A nanobody against a Chloroflexota acylphosphatase

A tyrosine near the end of a β-strand is the landmark of this site on a Chloroflexota acylphosphatase, with a helix lying alongside and glutamates in the loop just beyond. All structures and binding effects described here are computed, and none has been measured.

The target sequence is: MKQVRVKVLLEGRVQGVSMRYYTQRQASEVGVGGFVRNLSDGRVEAVFEGPQDKVDAMLEWCKTGAPSARIDSIALRYEEPEGRFTGFNVRY

The starting nanobody is: QVQLQESGGGLVQAGGSLRLSCAASGRTDSIAAMGWFRQAPGKEREFVAAIILLLGTTKYVDSVKGRFTISRDNSKNTVYLEMNSLKPEDTAVYYCGARNSSEGPLTGASDYDYWGQGTQVTVSS

Computed backbone of the complex, before any changes:
């Protein structure tokens, strides 16, 4: 079972557009663990962890994001899976 | 670990074409971007082209724009460099690199975590 962990940084009109809600909903439907949070510099950070095909689906979703979002930039960093998430949560 | 294997180099006359391939194996699910660099004798390794594998976003050095095209296969484990209108100054060893992050510029060799052994491209006049 191939597990992948990726940190994603989203830039654009990504705060104040329900991005965290839609990310949590999408991650739960797809079946990945992790979290999403707003950063003080206006970016959104998410971490997705799970089977490679499901994490890839979340990354594809991030190109569009929430209905009212405008995604100008996506940065990725793959990290070692930790296996500690019990779902997908919003963090503050 | 990730292993990279280049192929497709060779000797070609000016104006000719070559297609380089770089196949990644191992933990390829941790690669965010791949790129091509080249090194002529006595010079430092120079950025040529890179691609962000999931997004398909590309970057080229100005001297190859319009002549070279970087692309990826459907599996995203192999990238290609289609080189057209080759010039003697394109002569170099071409290296494939891979990195686990797409953060920051794709042009810096020091940000690539894995390297192939290189393939020689020689363009004769």
């Amino acid at each position: 079972m191939k597990q992948v962990r990726v940190k994603v940084l989203l830039e654009g009109r990504v705060q104040g557009v329900s991005m965290r809600y839609y990310t949590q909903r999408q991650a739960s439907e797809v079946g990945v663990g992790g979290f999403v949070r707003n950063l003080s510099d206006g970016r959104v950070e998410a971490v997705f962890e799970g089977p490679q095909d499901k994490v890839d689906a979340m990354l594809e979703w991030c190109k569009t994001g929430a209905p009212s979002a405008r995604i100008d930039s996506i940065a990725l960093r793959y990290e070692e899976p930790e296996g500690r998430f019990t779902g997908f949560n919003v963090r503050y | 670990q990730v292993q990279l294997q280049e192929s497709g180099g060779g000797l070609v006359q000016a104006g000719g074409s070559l297609r380089l391939s770089c196949a990644a194996s191992g933990r390829t699910d941790s690669i965010a971007a791949m790129g091509w660099f080249r090194q002529a004798p006595g010079k430092e390794r120079e950025f040529v082209a890179a691609i962000i594998l999931l997004l398909g976003t590309t970057k080229y050095v100005d001297s190859v724009k319009g002549r070279f095209t970087i692309s990826r296969d459907n599996s995203k484990n192999t990238v290609y460099l289609e080189m057209n209108s080759l010039k003697p100054e394109d002569t170099a060893v071409y290296y494939c690199g891979a990195r686990n992050s797409s953060e920051g510029p794709l042009t810096g060799a020091s940000d690539y975590d894995y390297w192939g052994q290189g393939t020689q491209v020689t363009v004769s006049s």

Numbering runs sequentially along each chain, not by an antibody scheme. At the start, the binder's CDR3 pairs with the target strand at Leu76 and Tyr78, CDR1 leans on the Tyr78 side chain, and CDR2 reaches the helix. Each step mutates the reference, meaning the best design so far, and is compared with it. Mutations are always in the binder, and the partners they touch are in the target.

Step 1. The mutations are p.Asp29Asn/p.Ser30Gly/p.Leu54Ser/p.Ser102Arg. Asp29 lies against target Val4 and Gln52, Ser30 against Tyr78 and Leu54 against Leu59, while Ser102 hydrogen-bonds to the Leu76 backbone. The variant ranks far worse. It cannot be placed reliably, and with all three loops altered, no single mutation can be blamed.

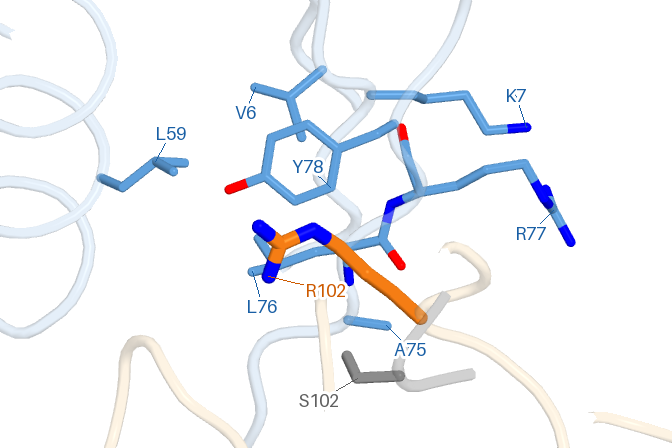
The p.Ser102Arg variant laid onto the earlier pose near target Leu76 and Arg77, with the old side chain gray, the new one orange and target residues blue. These views use one predicted model apiece and draw its polar contacts as dashes; the description keeps to bonds found in a majority of the models.

Step 2. In CDR1, p.Arg27Tyr replaces an arginine that forms a salt bridge with target Glu80. The result is a predicted loss. The pose becomes uncertain, perhaps because the charge pair is gone and nothing compensates for it.

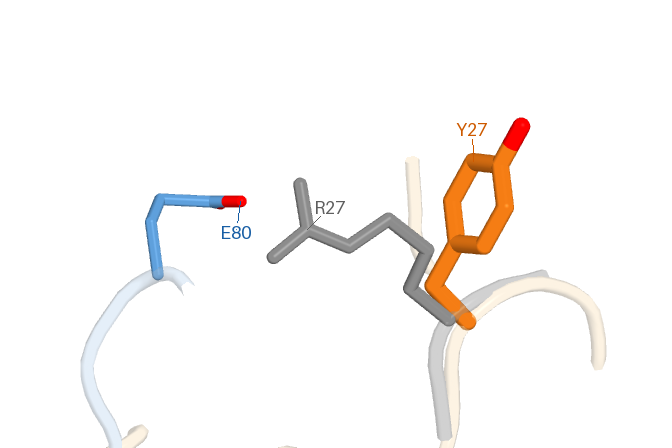
The p.Arg27Tyr mutation with target Glu80.

Step 3. In CDR3, p.Ser101Thr adds a methyl group to a residue that hydrogen-bonds to the target's Leu76 backbone and rests against Arg77. This ranks better and becomes the reference. Threonine keeps those contacts, and its β-branch may favor the extended shape needed for strand pairing. Elsewhere, binder Lys76 gains a salt bridge with target Glu60, though it also nears the like-charged Lys63, which binder Leu55 no longer touches.

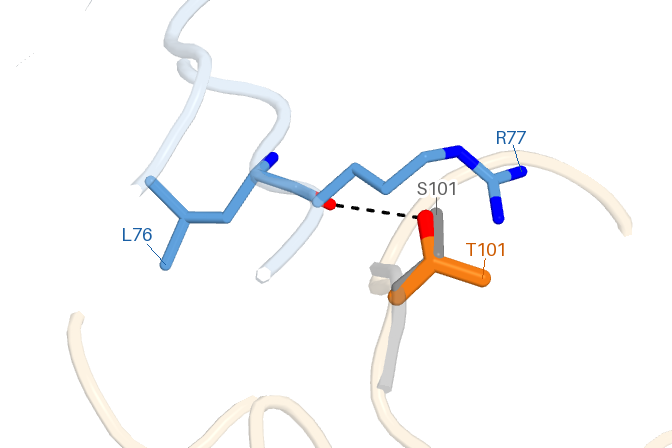
The p.Ser101Thr mutation beside target Leu76 and Arg77.

Step 4. The pair p.Ser30His/p.Asn100Met changes neighbors of target Tyr78: Ser30 rests against it, and Asn100 bonds to its backbone through both main chain and side chain. A large predicted loss follows, with no trustworthy pose. Crowding by histidine or removal of the asparagine amide could contribute.

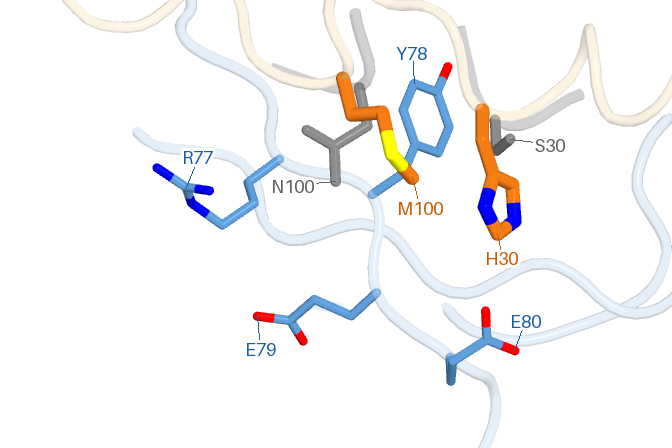
The p.Ser30His/p.Asn100Met mutations near target Arg77, Tyr78 and Glu80.

Step 5. In CDR2, p.Leu54Tyr replaces a leucine nestled among target Leu59, Lys63, Ile74 and Leu76, its backbone bonded to Lys63. The design ranks worse. Tyrosine lies against Asp56, Leu59 and Tyr78 instead, apparently vacating the hydrophobic patch between helix and strand. Binder Ser30 also loses Tyr78, and the salt bridge to Glu60 breaks.

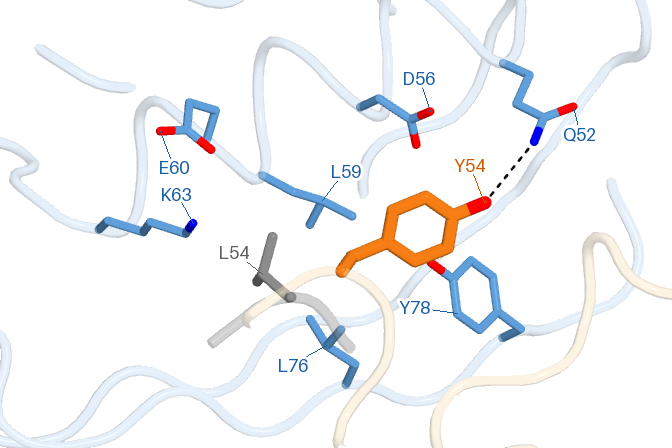
The p.Leu54Tyr mutation among target Asp56, Leu59, Lys63 and Tyr78.

Step 6. With p.Leu55Ser/p.Asn100Tyr, the residues replaced are a leucine touching target Ile74 and the asparagine bonded to the Tyr78 backbone. The outcome is a predicted loss. Ser55 finds no stable partner, Tyr100 keeps only the main-chain bond, and the Glu60 salt bridge disappears. Reduced hydrophobic cover and weaker hydrogen bonding are both plausible causes.

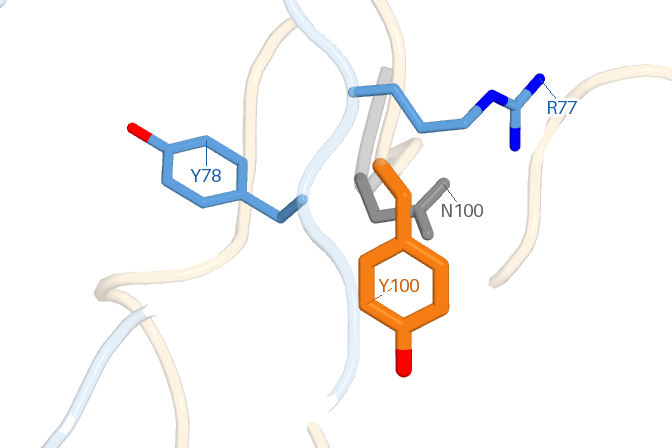
The p.Asn100Tyr mutation beside target Arg77 and Tyr78.

Step 7. Next comes p.Arg27Lys/p.Asn100Asp. In this reference Arg27 sits near the like-charged target Lys2, and Asn100 holds the Tyr78 backbone. The variant ranks far worse and has no dependable pose. Aspartate cannot donate a hydrogen bond as asparagine can, and may be repelled by target Glu79 and Glu80, although its effect is not isolated.

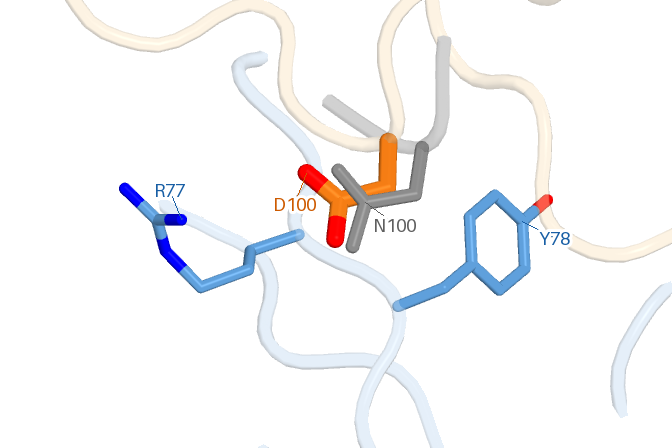
The p.Asn100Asp mutation near target Arg77 and Tyr78.

Step 8. In p.Ile31Phe/p.Asn100Arg, an isoleucine that only grazes target Tyr78 changes along with the same asparagine. The pair brings a predicted gain and is carried forward. Phe31 still only grazes Tyr78, and Arg100 keeps just the main-chain bond, so the contacts do not explain the result. Positive charge near the target's acidic loop may help.

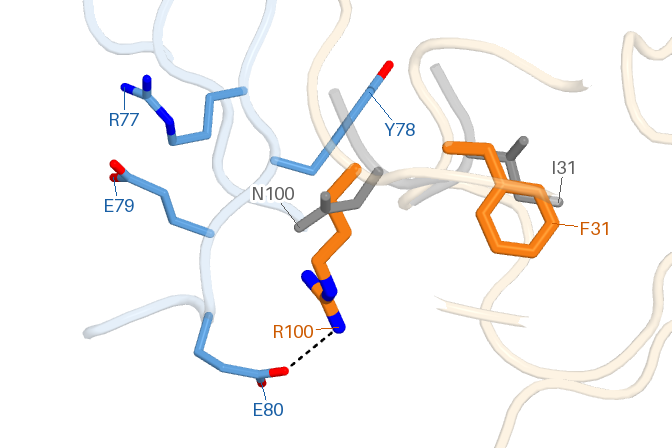
The p.Ile31Phe/p.Asn100Arg mutations near target Tyr78, Glu79 and Glu80.

Step 9. The set p.Arg27Asn/p.Ser30Phe/p.Arg100Tyr/p.Thr101Asp alters Arg27, again paired with target Glu80, Ser30 and Arg100 at Tyr78, and Thr101 at Leu76 and Arg77. It ranks far worse, with no convincing placement. Removing both arginines while adding an acid probably suits the nearby glutamates poorly, but other causes remain possible.

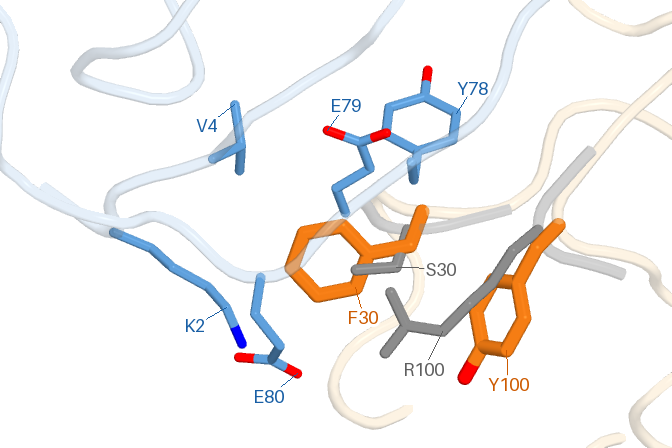
The p.Ser30Phe/p.Arg100Tyr mutations near target Lys2, Tyr78 and Glu80.

Step 10. Here p.Ser30Ile/p.Arg100Asn changes the serine resting on target Tyr78 and the arginine paired with its backbone. The ranking is essentially unchanged, and the reference stays. Ile30 keeps the Tyr78 contact and Asn100 recovers its side-chain bond. Both may be neutral, or their effects may cancel.

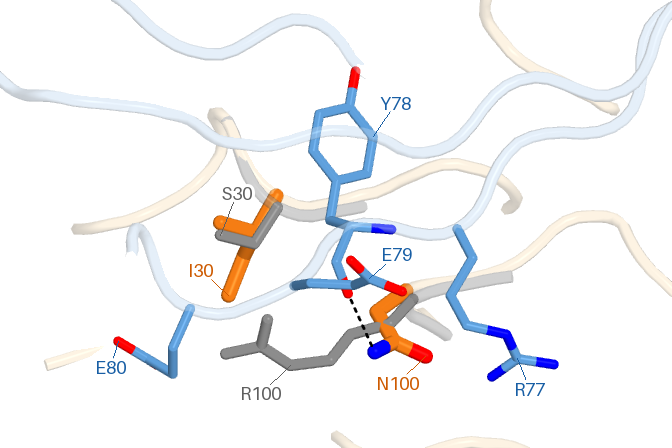
The p.Ser30Ile/p.Arg100Asn mutations near target Arg77, Tyr78 and Glu80.

Step 11. CDR1 receives p.Gly26Ser/p.Asp29Leu/p.Phe31Trp/p.Ala32Lys. Gly26 brushes target Lys2, Asp29 contacts Lys2, Val4 and Gln52, Phe31 skims Tyr78, and Ala32 sits against it. The predicted loss is large. No reliable complex emerges; one possibility is that lysine cannot fit where the small alanine meets Tyr78.

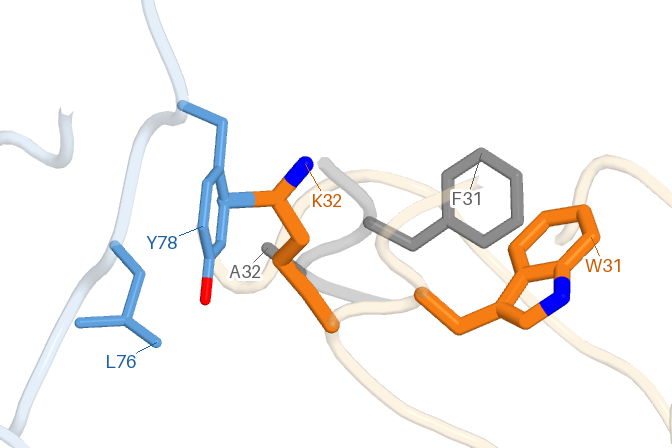
The p.Phe31Trp/p.Ala32Lys mutations near target Leu76 and Tyr78.

Step 12. The mutations p.Arg27Thr/p.Asp29Ile remove the charges from Arg27, bridged to target Glu80, and Asp29, lying against Lys2, Val4 and Gln52. The design ranks better and takes over as the reference. Thr27 has no lasting contact and Ile29 merely brushes Lys2. However, binder Ser30 now hydrogen-bonds to Lys2, and Arg100 lies against Tyr78 with an added bond to its backbone. The benefit therefore seems indirect, and the salt bridge from position 27 is dispensable in this setting.

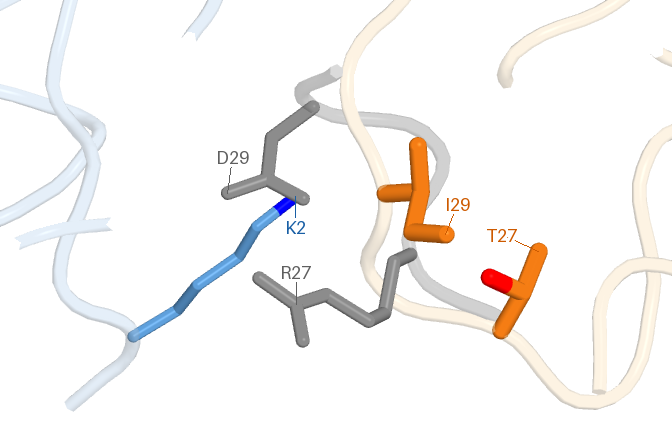
The p.Arg27Thr/p.Asp29Ile mutations near target Lys2, with the old binder laid onto the new pose.

Step 13. On this background, p.Leu54Tyr again replaces the leucine among target Leu59, Lys63, Ile74 and Leu76. It ranks far worse. Tyrosine bonds to the Asp56 backbone and touches Asp56 and Leu59, but gives up the rest of the patch, a likely cost. Binder Ala32 also loses Leu76, and Arg100 loses its side-chain bond to Tyr78.

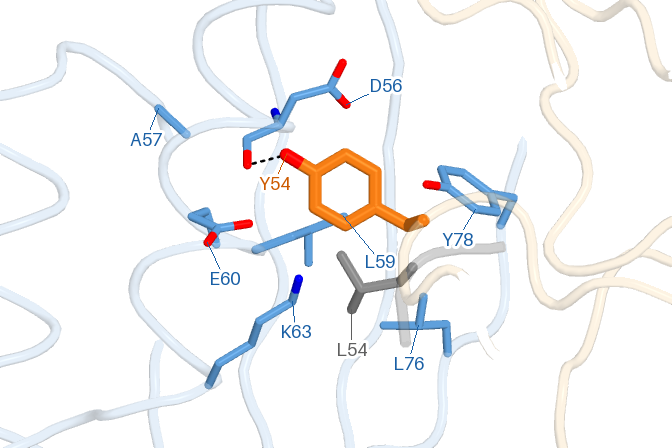
The p.Leu54Tyr mutation among target Asp56, Leu59, Lys63 and Leu76.

Step 14. The pair p.Ser30Phe/p.Leu54His changes that leucine and the serine that bonds to target Lys2 and touches Tyr78. A large predicted loss results. Phe30 spreads over Lys2, Val4, Gln52 and Tyr78 without the hydrogen bond, and His54 reaches only Asp56 and Leu59. As with tyrosine, withdrawal from Ile74 and Leu76 may be costly.

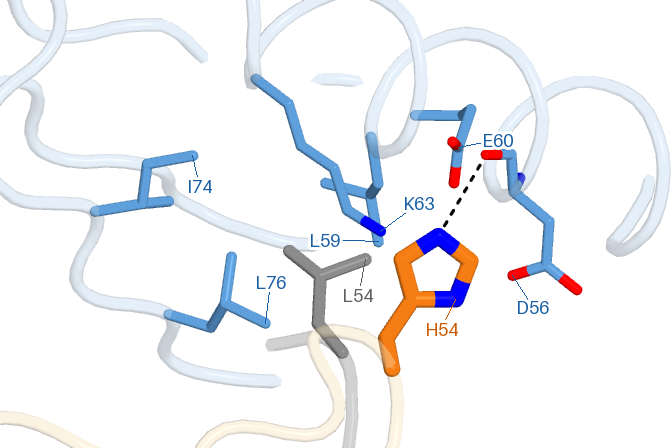
The p.Leu54His mutation near target Asp56, Leu59, Ile74 and Leu76.

Step 15. The mutations are p.Thr28Ser/p.Phe31Thr/p.Arg100Glu/p.Ser102Gln. Thr28 holds target Lys2, Phe31 grazes Tyr78, and Ser102 pairs with Leu76, while Arg100 now bonds to the Tyr78 and Glu79 backbones and forms a salt bridge with Glu80. The variant ranks far worse. The binder adopts a different pose, with Gln102 at Asp72 to Ile74 and Thr31 paired with Leu76. Charge reversal beside the acidic loop plausibly helps displace CDR3.

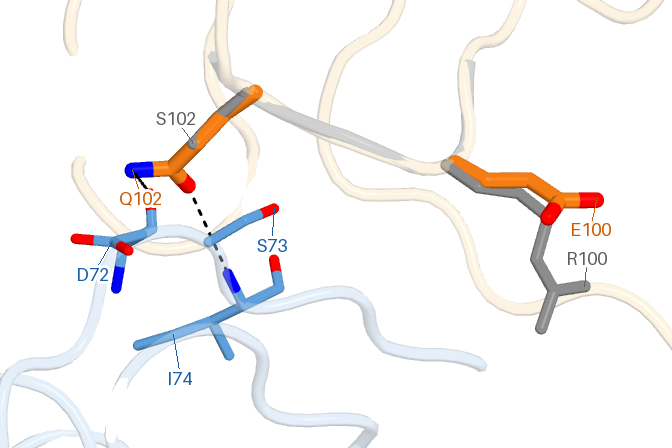
The p.Arg100Glu/p.Ser102Gln mutations near target Asp72, Ser73 and Ile74, with the old binder laid onto the new pose.

Step 16. Alone, p.Ser30Ile replaces the serine at target Lys2 and Tyr78. This ranks worse. Isoleucine touches Lys2, Val4, Gln52 and Tyr78, but the hydrogen bond goes, as do the contacts of binder Ala32 with Leu76 and Glu103 with Ala75. On this background, the extra packing apparently fails to repay those losses.

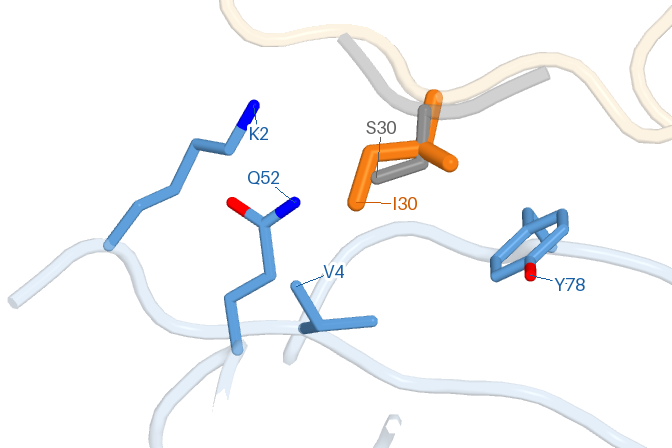
The p.Ser30Ile mutation among target Lys2, Val4, Gln52 and Tyr78.

Step 17. The set p.Ser30Ile/p.Leu54Tyr/p.Leu55Phe/p.Ser102Thr changes Ser30 at target Lys2 and Tyr78, Leu54 in the hydrophobic patch, Leu55 on Ile74, and Ser102 on the Leu76 backbone. It gives a predicted gain and becomes the reference. Ile30 covers Lys2, Val4 and Tyr78, and Thr102 preserves the serine's bonds. Tyr54 hydrogen-bonds to Glu60 and the Asp56 backbone, while Phe55 covers Lys63, Ile74 and Leu76. Phenylalanine seems to fill the space that tyrosine vacates, which could explain why a mutation unfavorable alone is accepted here, though no mutation can be credited separately.

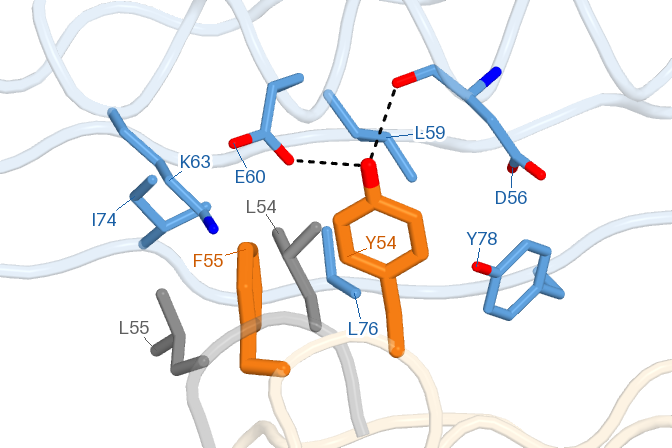
The p.Leu54Tyr/p.Leu55Phe mutations among target Asp56, Glu60, Lys63, Ile74 and Leu76.

Step 18. With p.Ile29Lys/p.Phe55Met/p.Arg100Thr/p.Thr102Ile, the changes fall on Ile29, which skims target Glu80, Phe55 in the patch, Arg100 along Tyr78 to Glu80, and Thr102 at Leu76. The design ranks far worse and its pose is unresolved. Losing an aromatic ring, a salt bridge and a hydroxyl together probably removes too much support.

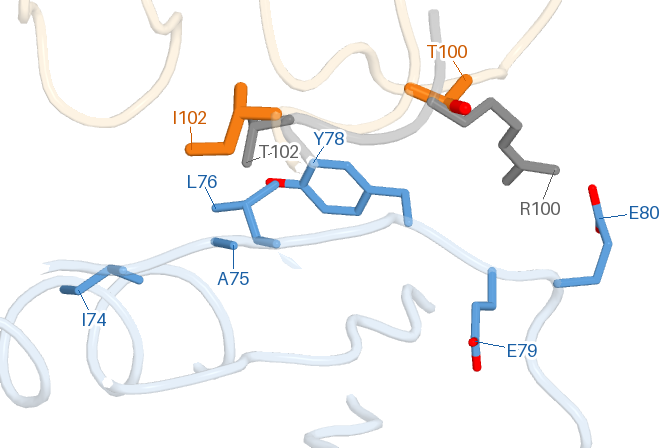
The p.Arg100Thr/p.Thr102Ile mutations near target Leu76, Tyr78 and Glu80.

Step 19. In p.Ile30Met/p.Thr102Val, the old residues are the isoleucine against target Lys2, Val4 and Tyr78 and the threonine bonded to the Leu76 backbone. The predicted loss is large, with no credible pose. Valine matches threonine's shape but lacks its hydroxyl, which points to that hydrogen bond, although methionine may share the responsibility.

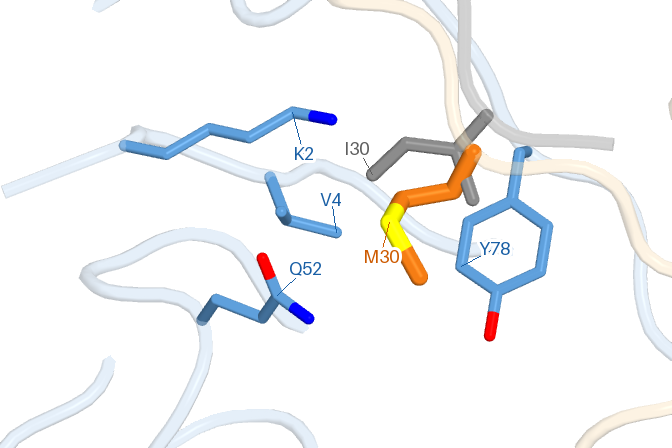
The p.Ile30Met mutation near target Lys2, Val4, Gln52 and Tyr78.

The best design comes from step 17 and carries the mutations of steps 3, 8 and 12 as well. It ranks far better than the start, and its interface is predicted with confidence.

Its sequence is: QVQLQESGGGLVQAGGSLRLSCAASGTTIIFAAMGWFRQAPGKEREFVAAIILYFGTTKYVDSVKGRFTISRDNSKNTVYLEMNSLKPEDTAVYYCGARRTTEGPLTGASDYDYWGQGTQVTVSS

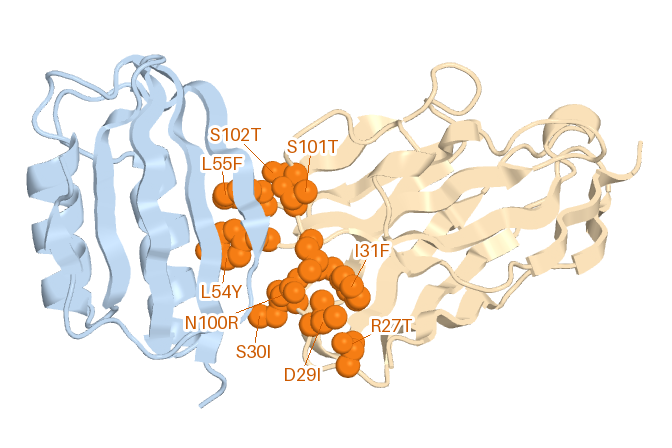
The final complex, with the target pale blue, the binder pale orange and side chains that differ from the start shown as orange spheres.

The predictions favor a binder whose CDR3 pairs with the target backbone at Leu76 and Tyr78. Binder positions 101 and 102 suit small hydroxyl side chains that bond to the Leu76 backbone, and both are threonine in the best design. Position 100 suits a hydrogen-bond donor, either asparagine or an arginine that can also reach target Glu80. Binder Glu103, never varied, pairs with target Arg77.

Beside the strand, the target's Leu59, Ile74 and Leu76 call for hydrophobic cover, supplied by binder Leu54 or by Tyr54 together with Phe55. In CDR1, the favored designs keep a small Ala32 against target Tyr78, and either serine or isoleucine at position 30 depending on the other mutations.

The models argue against an acid at binder position 100, loss of the hydroxyl at 102, and rings at 30, although these appear only in combination with other mutations. They also disfavor tyrosine at 54 when nothing else covers the hydrophobic patch.